# Fitting a nanobody to a DUF86 domain-containing protein

How does a binder cover a greasy surface while accommodating the charges scattered around it? This site on a DUF86 domain-containing protein from Pseudonocardiaceae is largely helical, with aromatic and aliphatic side chains lying among acidic and basic ones. The binder is a 120-residue nanobody.

Target sequence: MKRSTFDRLNDILDAAERARRICPPDPAGMAEDTIQLSLTKLVEIIGEAANHVDAEVRAAHPGIPWRKIVGMRNHTVHNYVEVDLYTVWAVVAEELPRLVPQIKAILETLPDQD

Starting nanobody: QVQLQESGGGLVQPGGSLRLSCAASGLTSSIYLMSWYRQAPGKERELVATTLSSVNWTQYADSVKGRFTISRDNAKNTVSLQMNSLKPEDTAVYYCNLTEFDWGEKENYWGQGTQVTVSS

Predicted structure:
């Protein structure tokens, strides 16, 4: 089965909503292992989905920092598997909420697919 | 380019107080950490206190808890460190640090440092 850009954009939205539900109110809550692992994985899922959005769609929406979103998985883990708590928290708490409405706007420009 | 301007260092007797200030300009992100580090001669630079721009959260080194208070003014992008009950072992150069976050990337900026000397 081929996943479309429509599917990839919805993967971003789904992962962002799941991350929002889990996100602690400040970085101290990131000390909990389950929260660290879940949020780090959700950030990776978002980056992977963004990497598979069609290049033409990405080029049409240059206000979204596609390169940074795709690459952020490379910055959320330090020294092999060490989680960067501030970086992951900042992505989930601050950057994702600003991304979500932009992704929804792109979806409105695409043919609907089931 | 982020620039940091520190002030408030000086000489004080044991048990005294000082207030450090650090003002940031040139920020490109609304989310950043502002921190105070210190470095005594012959020692490694160590974190003293940190705060986040977006939420009411602070962290302190164990050696300063109950004596030092970090506070911020987000309208002026300024952080202050109130240092009470100062001890000779608090003598160091104190550095302001700012870390901006941008989609998983970090950029660190350092002030030039301000000397705090606690001696009789």
């Amino acid at each position: 089965m081929k996943r479309s850009t429509f599917d990839r954009l919805n993967d971003i939205l789904d992962a962002a909503e799941r991350a929002r539900r889990i996100c602690p109110p400040d970085p101290a809550g990131m000390a909990e292992d389950t929260i660290q692992l879940s949020l780090t994985k959700l950030v990776e899922i978002i980056g992977e989905a963004a990497n598979h959005v069609d290049a033409e769609v990405r080029a049409a929406h240059p206000g979204i920092p596609w390169r940074k979103i795709v690459g952020m998985r490379n910055h959320t883990v330090h020294n092999y598997v060490e989680v960067d708590l501030y970086t992951v928290w900042a992505v989930v708490a601050e950057e994702l909420p600003r991304l979500v409405p932009q992704i929804k706007a792109i979806l409105e420009t695409l043919p609907d697919q089931d | 380019q982020v620039q940091l301007q520190e002030s408030g260092g000086g000489l004080v007797q044991p048990g005294g107080s000082l207030r450090l200030s650090c003002a940031a300009s040139g920020l490109t992100s609304s989310i950043y950490l502002m921190s105070w580090y210190r470095q005594a001669p012959g020692k490694e630079r160590e974190l003293v206190a940190t705060t986040l721009s977006s939420v009411n959260w602070t962290q302190y080194a164990d050696s300063v808890k109950g004596r030092f208070t970090i506070s911020r003014d987000n309208a002026k992008n300024t952080v202050s460190l109130q240092m009470n009950s100062l001890k000779p072992e608090d003598t160091a150069v104190y550095y302001c640090n700012l870390t901006e976050f941008d989609w998983g990337e970090k950029e660190n900026y350092w002030g030039q440092g301000t000397q705090v000397t606690v001696s009789s």

Numbering runs sequentially along each chain and follows no antibody scheme. All structures and outcomes here are model predictions, untested by experiment. Each step alters the parent sequence, meaning the best design so far, and is compared with it.

## W103M

Does W103M, in CDR3, do anything to predicted binding? Not really, so the parent sequence stays. The binder's Trp103 lies against a broad, mostly nonpolar patch. Methionine still reaches the target's Pro65, Lys68, Ile69, Met72 and Glu95, but gives up Val91, Leu96, Leu99 and a backbone hydrogen bond to Glu95. A flexible hydrophobic chain apparently covers enough of the patch.

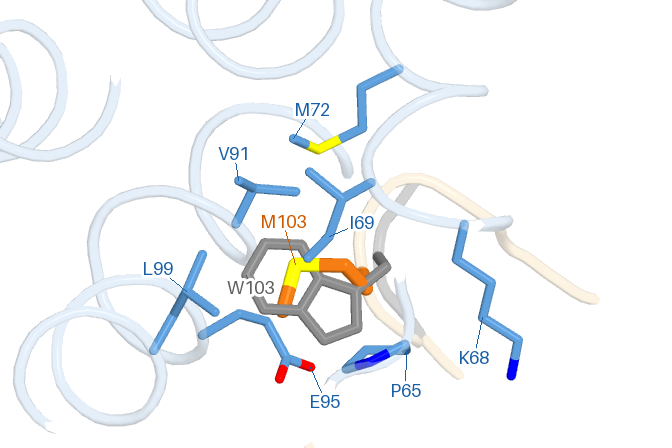
W103M beside the target's Pro65, Ile69, Met72 and Glu95, with the old side chain gray, the new one orange and target residues blue. Only one of the repeated predictions is pictured each time, with dashes for its possible hydrogen bonds; only those that persist from model to model count as bonds in the text.

## E105G

True or false: E105G, in CDR3, changes predicted binding very little. False; it deteriorates sharply, and Glu105 is kept. Glutamate rests against the target's His75, which glycine only grazes. The binder's Asp102 also stops packing against the target's Lys68, and Trp103 loses its backbone hydrogen bond. A second glycine next to the binder's Gly104 may leave the loop too flexible.

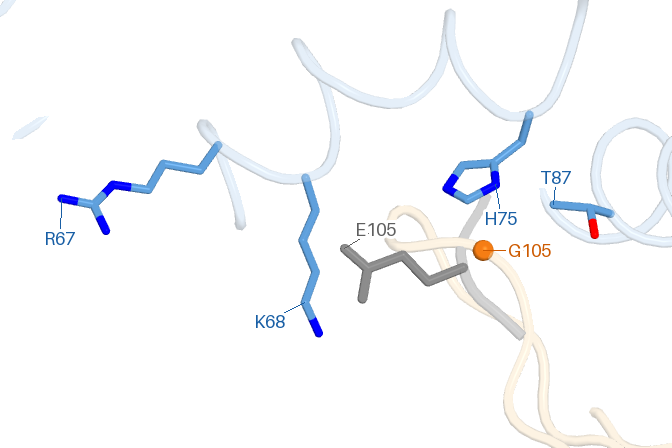
E105G with the target's Arg67, Lys68, His75 and Thr87.

## L52M

Suppose L52M is introduced in CDR2. What happens to predicted binding? It increases, and Met52 is carried forward. Leucine touches the target's Pro27 and Trp89, methionine only Trp89. However, the binder's Ile31 now reaches the target's Glu95, and Trp57 reaches its Ala28, although Ser30 loses a hydrogen bond to its Arg98. The unbranched chain may let neighbouring residues settle more closely.

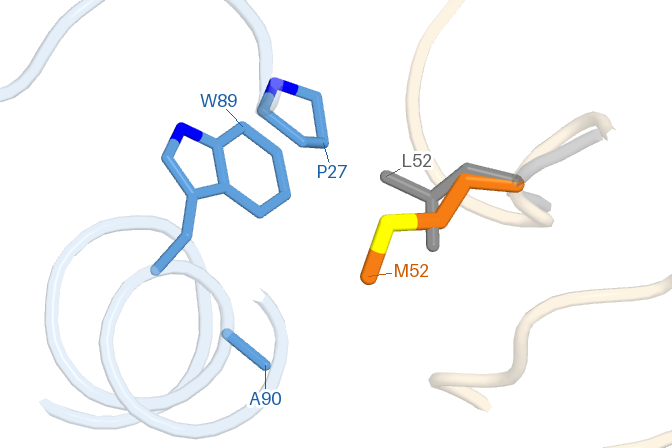
L52M with the target's Pro27, Trp89 and Ala90.

## F101R

Does F101R, in CDR3, affect predicted binding? Yes, it weakens it, so Phe101 stays. The phenyl ring covers the target's Tyr86, Thr87 and Ala90. Arginine adds a hydrogen bond to Thr87 but leaves Ala90. A charged chain is probably a poor substitute for a flat ring on this uncharged surface.

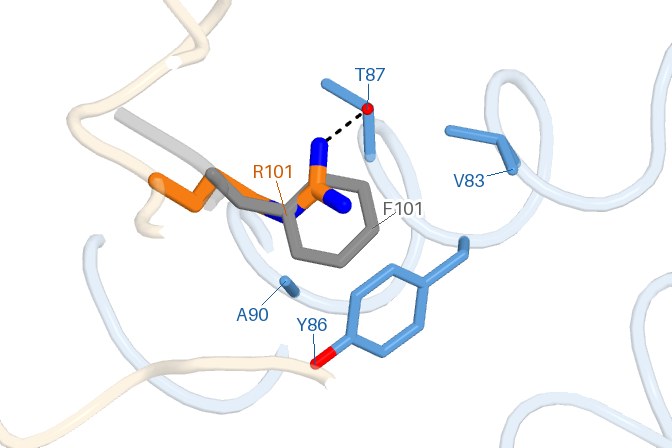
F101R with the target's Tyr86, Thr87 and Ala90.

## S54H and V55L

True or false: the CDR2 pair S54H and V55L hardly changes predicted binding. False; it deteriorates, and neither is kept. Histidine, like serine, hydrogen-bonds to the target's Glu94. Leucine retains valine's contacts with the target's Asp26 and Trp89 and adds Pro27. These contacts do not explain the decline.

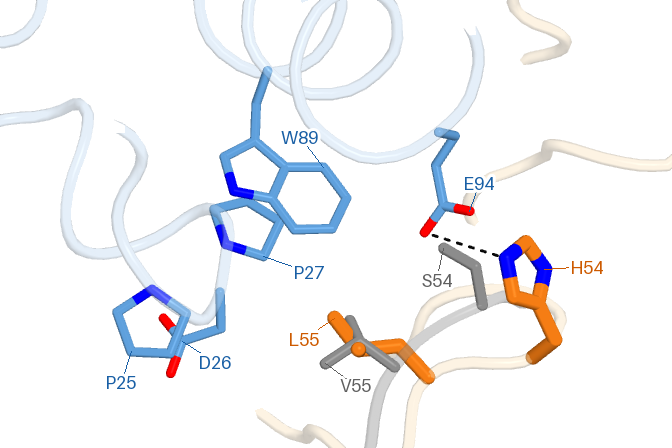
S54H and V55L with the target's Asp26, Pro27, Trp89 and Glu94.

## F101G and G104S

What happens to predicted binding if CDR3 receives both F101G and G104S? It decreases steeply, and the pair is dropped. Glycine at 101 loses the ring's hold on the target's Tyr86, Thr87 and Ala90. Ser104 gains hydrogen bonds to the backbone of the target's Lys68 and contact with Gly71 and Met72, where glycine only skimmed the surface. The missing ring is a plausible cause, but this step cannot separate the replacements.

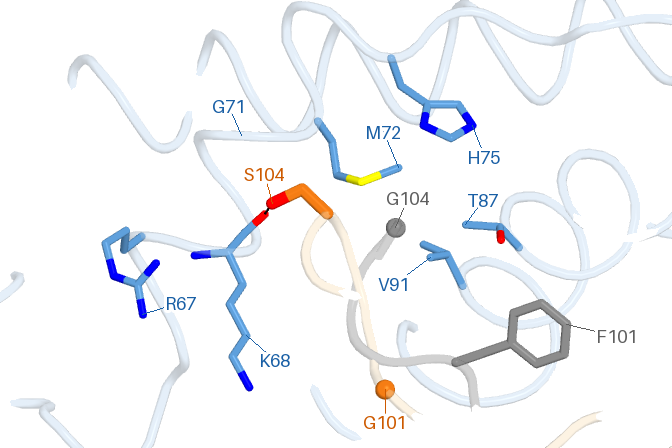
F101G and G104S with the target's Lys68, Gly71, Met72 and Thr87.

## D102H and K106W

Do D102H and K106W, both in CDR3, do anything to predicted binding? Yes, they weaken it, and the parent sequence stands. The binder's Asp102 and Lys106 form salt bridges with the target's Lys68 and Asp84, respectively. His102 instead hydrogen-bonds to the target's Glu95, Trp106 leans on its His78, and the nanobody shifts. The lost charge pairs may have helped hold it in place.

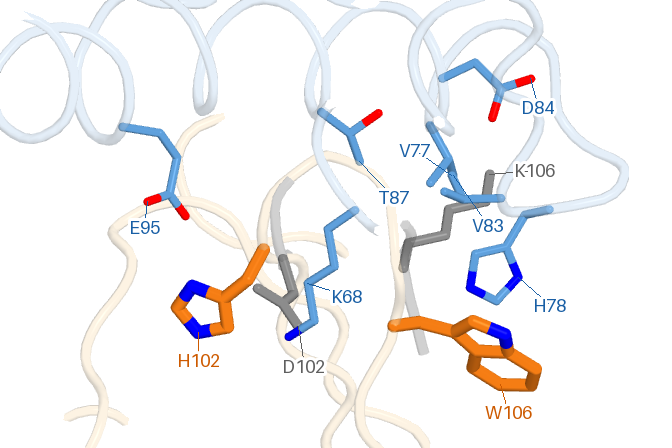
D102H and K106W with the target's Lys68, His78, Asp84 and Glu95.

## D102G

True or false: D102G alone has little effect on predicted binding. False; it deteriorates greatly, so Asp102 remains. Glycine removes both the salt bridge to the target's Lys68 and an unfavourable approach to its Glu95. The binder's Glu105 pairs with Lys68 instead, without rescuing the design. Aspartate probably contributes a well-placed charge and some restraint on the loop.

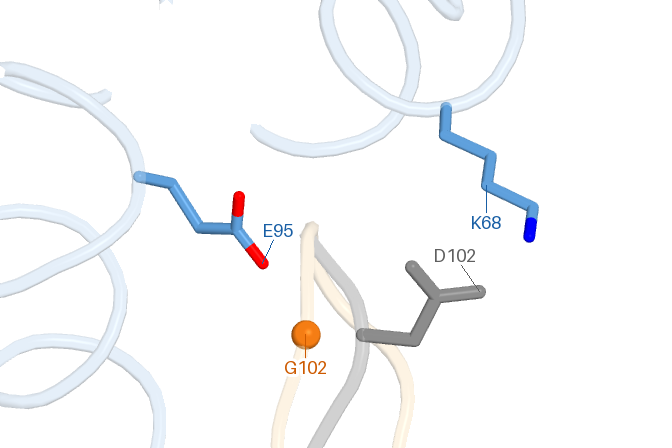
D102G with the target's Lys68 and Glu95.

## S30D and W57Y

Suppose S30D in CDR1 is combined with W57Y in CDR2. What happens to predicted binding? It increases, and both join the parent sequence. Ser30 has no stable partner at this point, whereas aspartate forms a salt bridge with the target's Arg98. Tyrosine preserves tryptophan's packing against the target's Asp26, Pro27, Ala28 and Tyr86, and adds a hydrogen bond to Tyr86. Either new polar contact could contribute.

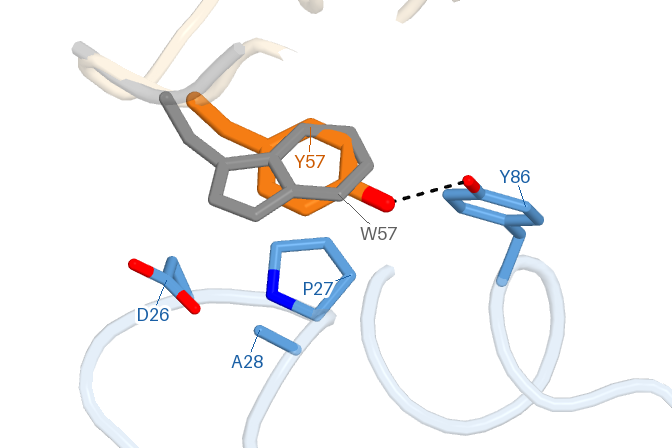
W57Y with the target's Asp26, Pro27, Ala28 and Tyr86.

## F101Y

Does F101Y do anything to predicted binding? Not really, and Phe101 is retained. Tyrosine covers the target's Tyr86, Thr87 and Ala90 just as phenylalanine does. The shared ring seems to do the work, while the hydroxyl finds no hydrogen-bond partner on the target.

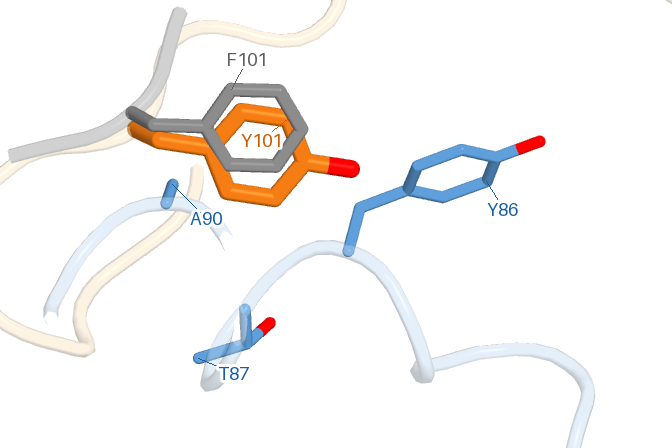
F101Y with the target's Tyr86, Thr87 and Ala90.

## Y57W and K106S

True or false: Y57W with K106S changes predicted binding very little. True, and the parent sequence is unchanged. Tryptophan loses the hydrogen bond to the target's Tyr86 and the contact with Ala28, while serine gives up the salt bridge to its Asp84. Neither interaction at Tyr86 or Asp84 looks essential. This hints that Asp30 matters in the earlier gain, though the change at 106 clouds the comparison.

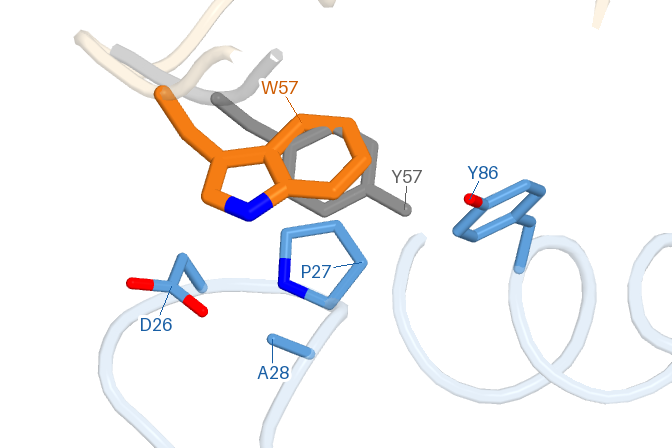
Y57W with the target's Asp26, Pro27, Ala28 and Tyr86.

## F101V

What happens to predicted binding with F101V? It decreases sharply, so the replacement is discarded. Valine touches the target's Tyr86 and Thr87 but not Ala90, and the binder's Tyr57 loses its grip on Tyr86. Hydrophobicity alone appears insufficient: position 101 seems to need the reach and flat face of a ring.

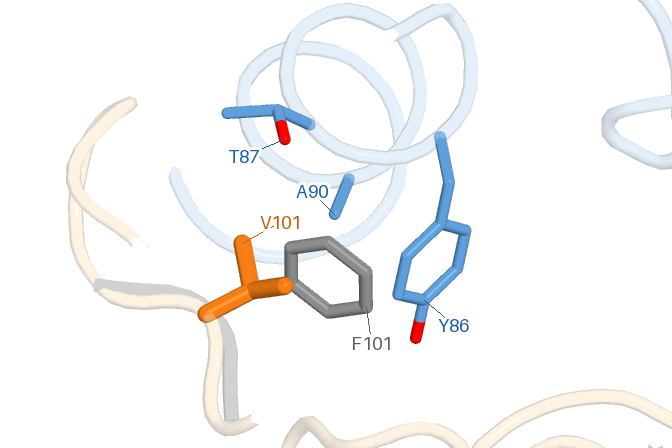
F101V with the target's Tyr86, Thr87 and Ala90.

## V55L

Does V55L on its own affect predicted binding? Yes, it weakens it, and Val55 stays. Both side chains contact the target's Asp26 and Trp89, so the contacts offer no explanation. Compact, beta-branched valine may simply suit the loop better. Leucine could therefore account for the earlier decline when it accompanied S54H.

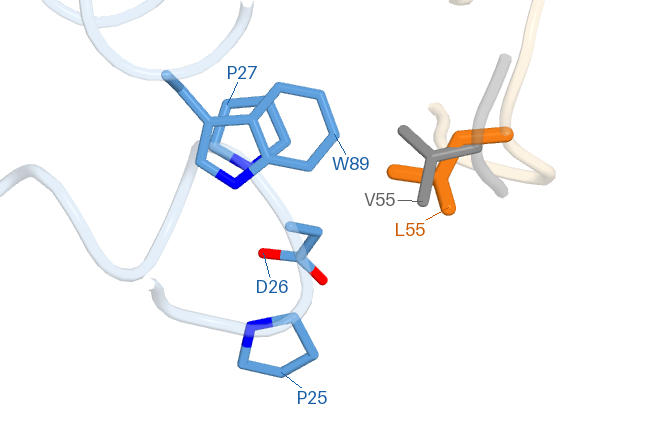
V55L with the target's Pro25, Asp26, Pro27 and Trp89.

## F101W and D102N

True or false: F101W with D102N leaves predicted binding much as it is. False; it deteriorates, and neither is adopted. Tryptophan keeps phenylalanine's partners and adds a hydrogen bond to the target's Thr87. Asparagine trades the salt bridge with the target's Lys68 for a hydrogen bond, and the binder's Trp103 loses the target's Met72 and Val91. The larger ring, the missing charge or both may be responsible.

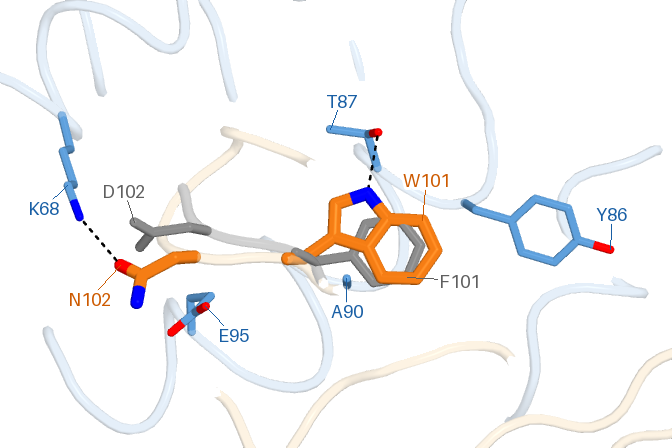
F101W and D102N with the target's Lys68, Tyr86, Thr87 and Ala90.

## S54R and G104P

Suppose S54R and G104P are introduced together. What happens to predicted binding? It decreases drastically, and both are dropped. In the parent sequence, Ser54 hydrogen-bonds to the target's Glu94 and Gly104 skims its Met72, His75 and Val91. The variant cannot be placed reliably on the target, so its contacts are unknown. Proline might distort CDR3, or arginine might crowd CDR2.

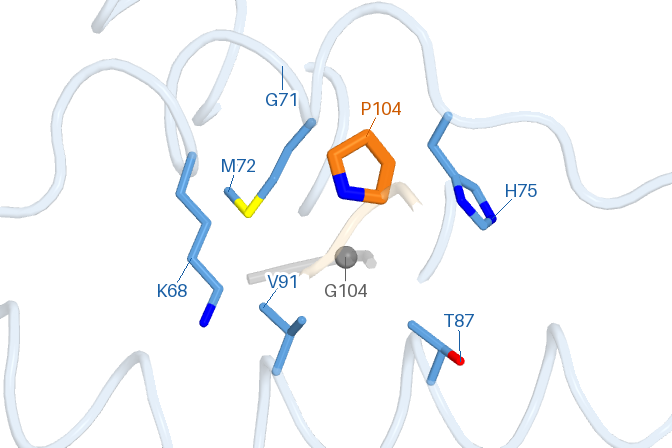
G104P with the target's Lys68, Met72, His75 and Val91.

## S54E

Does S54E do anything to predicted binding? Yes, it weakens it, so Ser54 is kept. Serine's hydrogen bond to the target's Glu94 gives way to a close approach between negative charges. Repulsion is the likely cost.

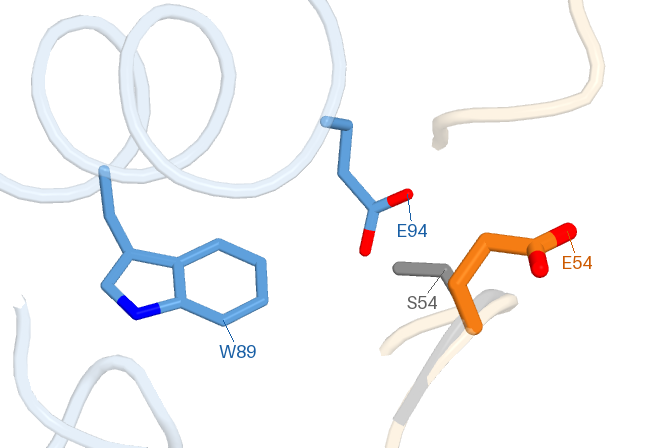
S54E with the target's Trp89 and Glu94.

## L33R and S54T

True or false: L33R in CDR1, together with S54T, changes predicted binding very little. False; it improves, and both are carried forward. Arginine lies against the target's Tyr86, as leucine does, and the binder's Met52 now touches that ring too. Threonine keeps the hydrogen bond to the target's Glu94 and also packs against it. Arginine's affinity for aromatic rings or threonine's extra methyl could help, but neither replacement is tried alone.

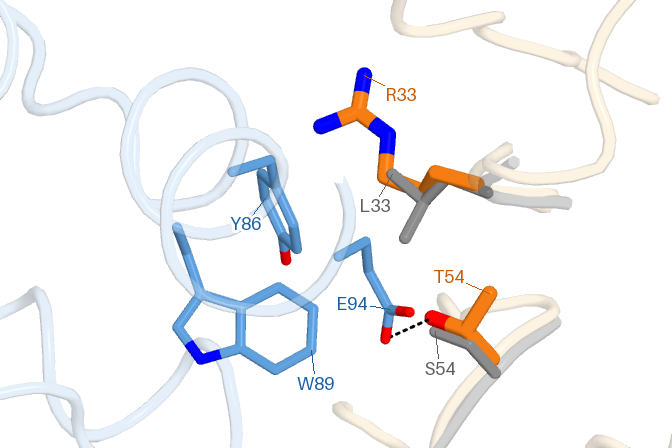
L33R and S54T with the target's Tyr86, Trp89 and Glu94.

## Y57R and F101S

What happens to predicted binding with Y57R and F101S? It decreases steeply, and the parent sequence stands. The pair removes the binder's aromatic rings that meet the target's Tyr86, along with Phe101's cover for its Thr87 and Ala90. No trustworthy bound arrangement emerges. A small residue at 101 fits the earlier losses there, but Arg57's share is unknown.

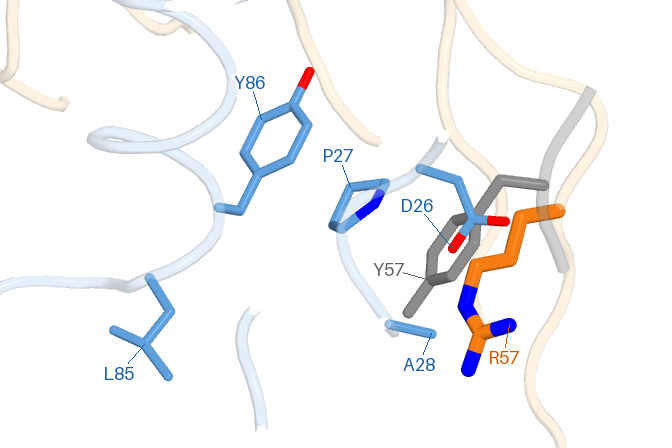
Y57R with the target's Asp26, Pro27, Ala28 and Tyr86.

## The resulting design

The best design overall carries S30D, L33R, L52M, S54T and W57Y. It is predicted to bind far better than the starting nanobody, and its interface is modelled with confidence.

Final sequence: QVQLQESGGGLVQPGGSLRLSCAASGLTSDIYRMSWYRQAPGKERELVATTMSTVNYTQYADSVKGRFTISRDNAKNTVSLQMNSLKPEDTAVYYCNLTEFDWGEKENYWGQGTQVTVSS

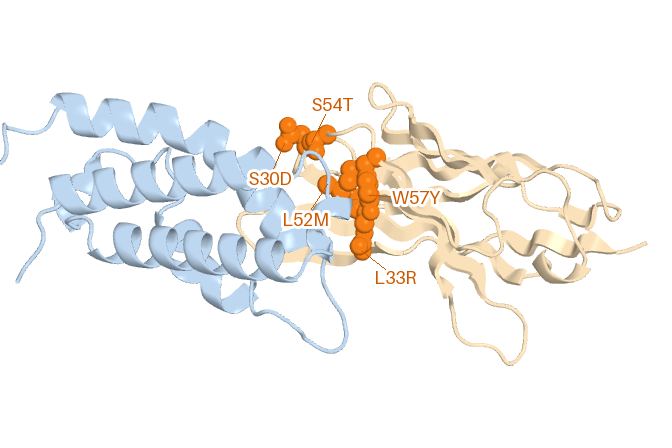
The whole final complex, with the target pale blue, the binder pale orange and the side chains that differ from the start shown as orange spheres.

## What this target wants from a binder

The predictions favor close packing around the target's Tyr86, Trp89 and Ala90. That means phenylalanine or tyrosine at binder position 101, an aromatic ring at 57, methionine at 52 and valine at 55. Arg33 also suits this surface, at least alongside Thr54. At 103, either tryptophan or methionine serves the patch around the target's Ile69 and Met72.

Among polar contacts, they favor Asp102 opposite the target's Lys68, Glu105 against its His75, and a small hydroxyl side chain at 54 facing its Glu94. Asp30 opposite the target's Arg98 is probably helpful, while the binder's Lys106 appears dispensable.

They disfavor glycine at 102 or 105, small or charged residues at 101, leucine at 55 and glutamate at 54. Serine and proline at 104 appear only in pairs that fare much worse, so keeping Gly104 is the cautious choice.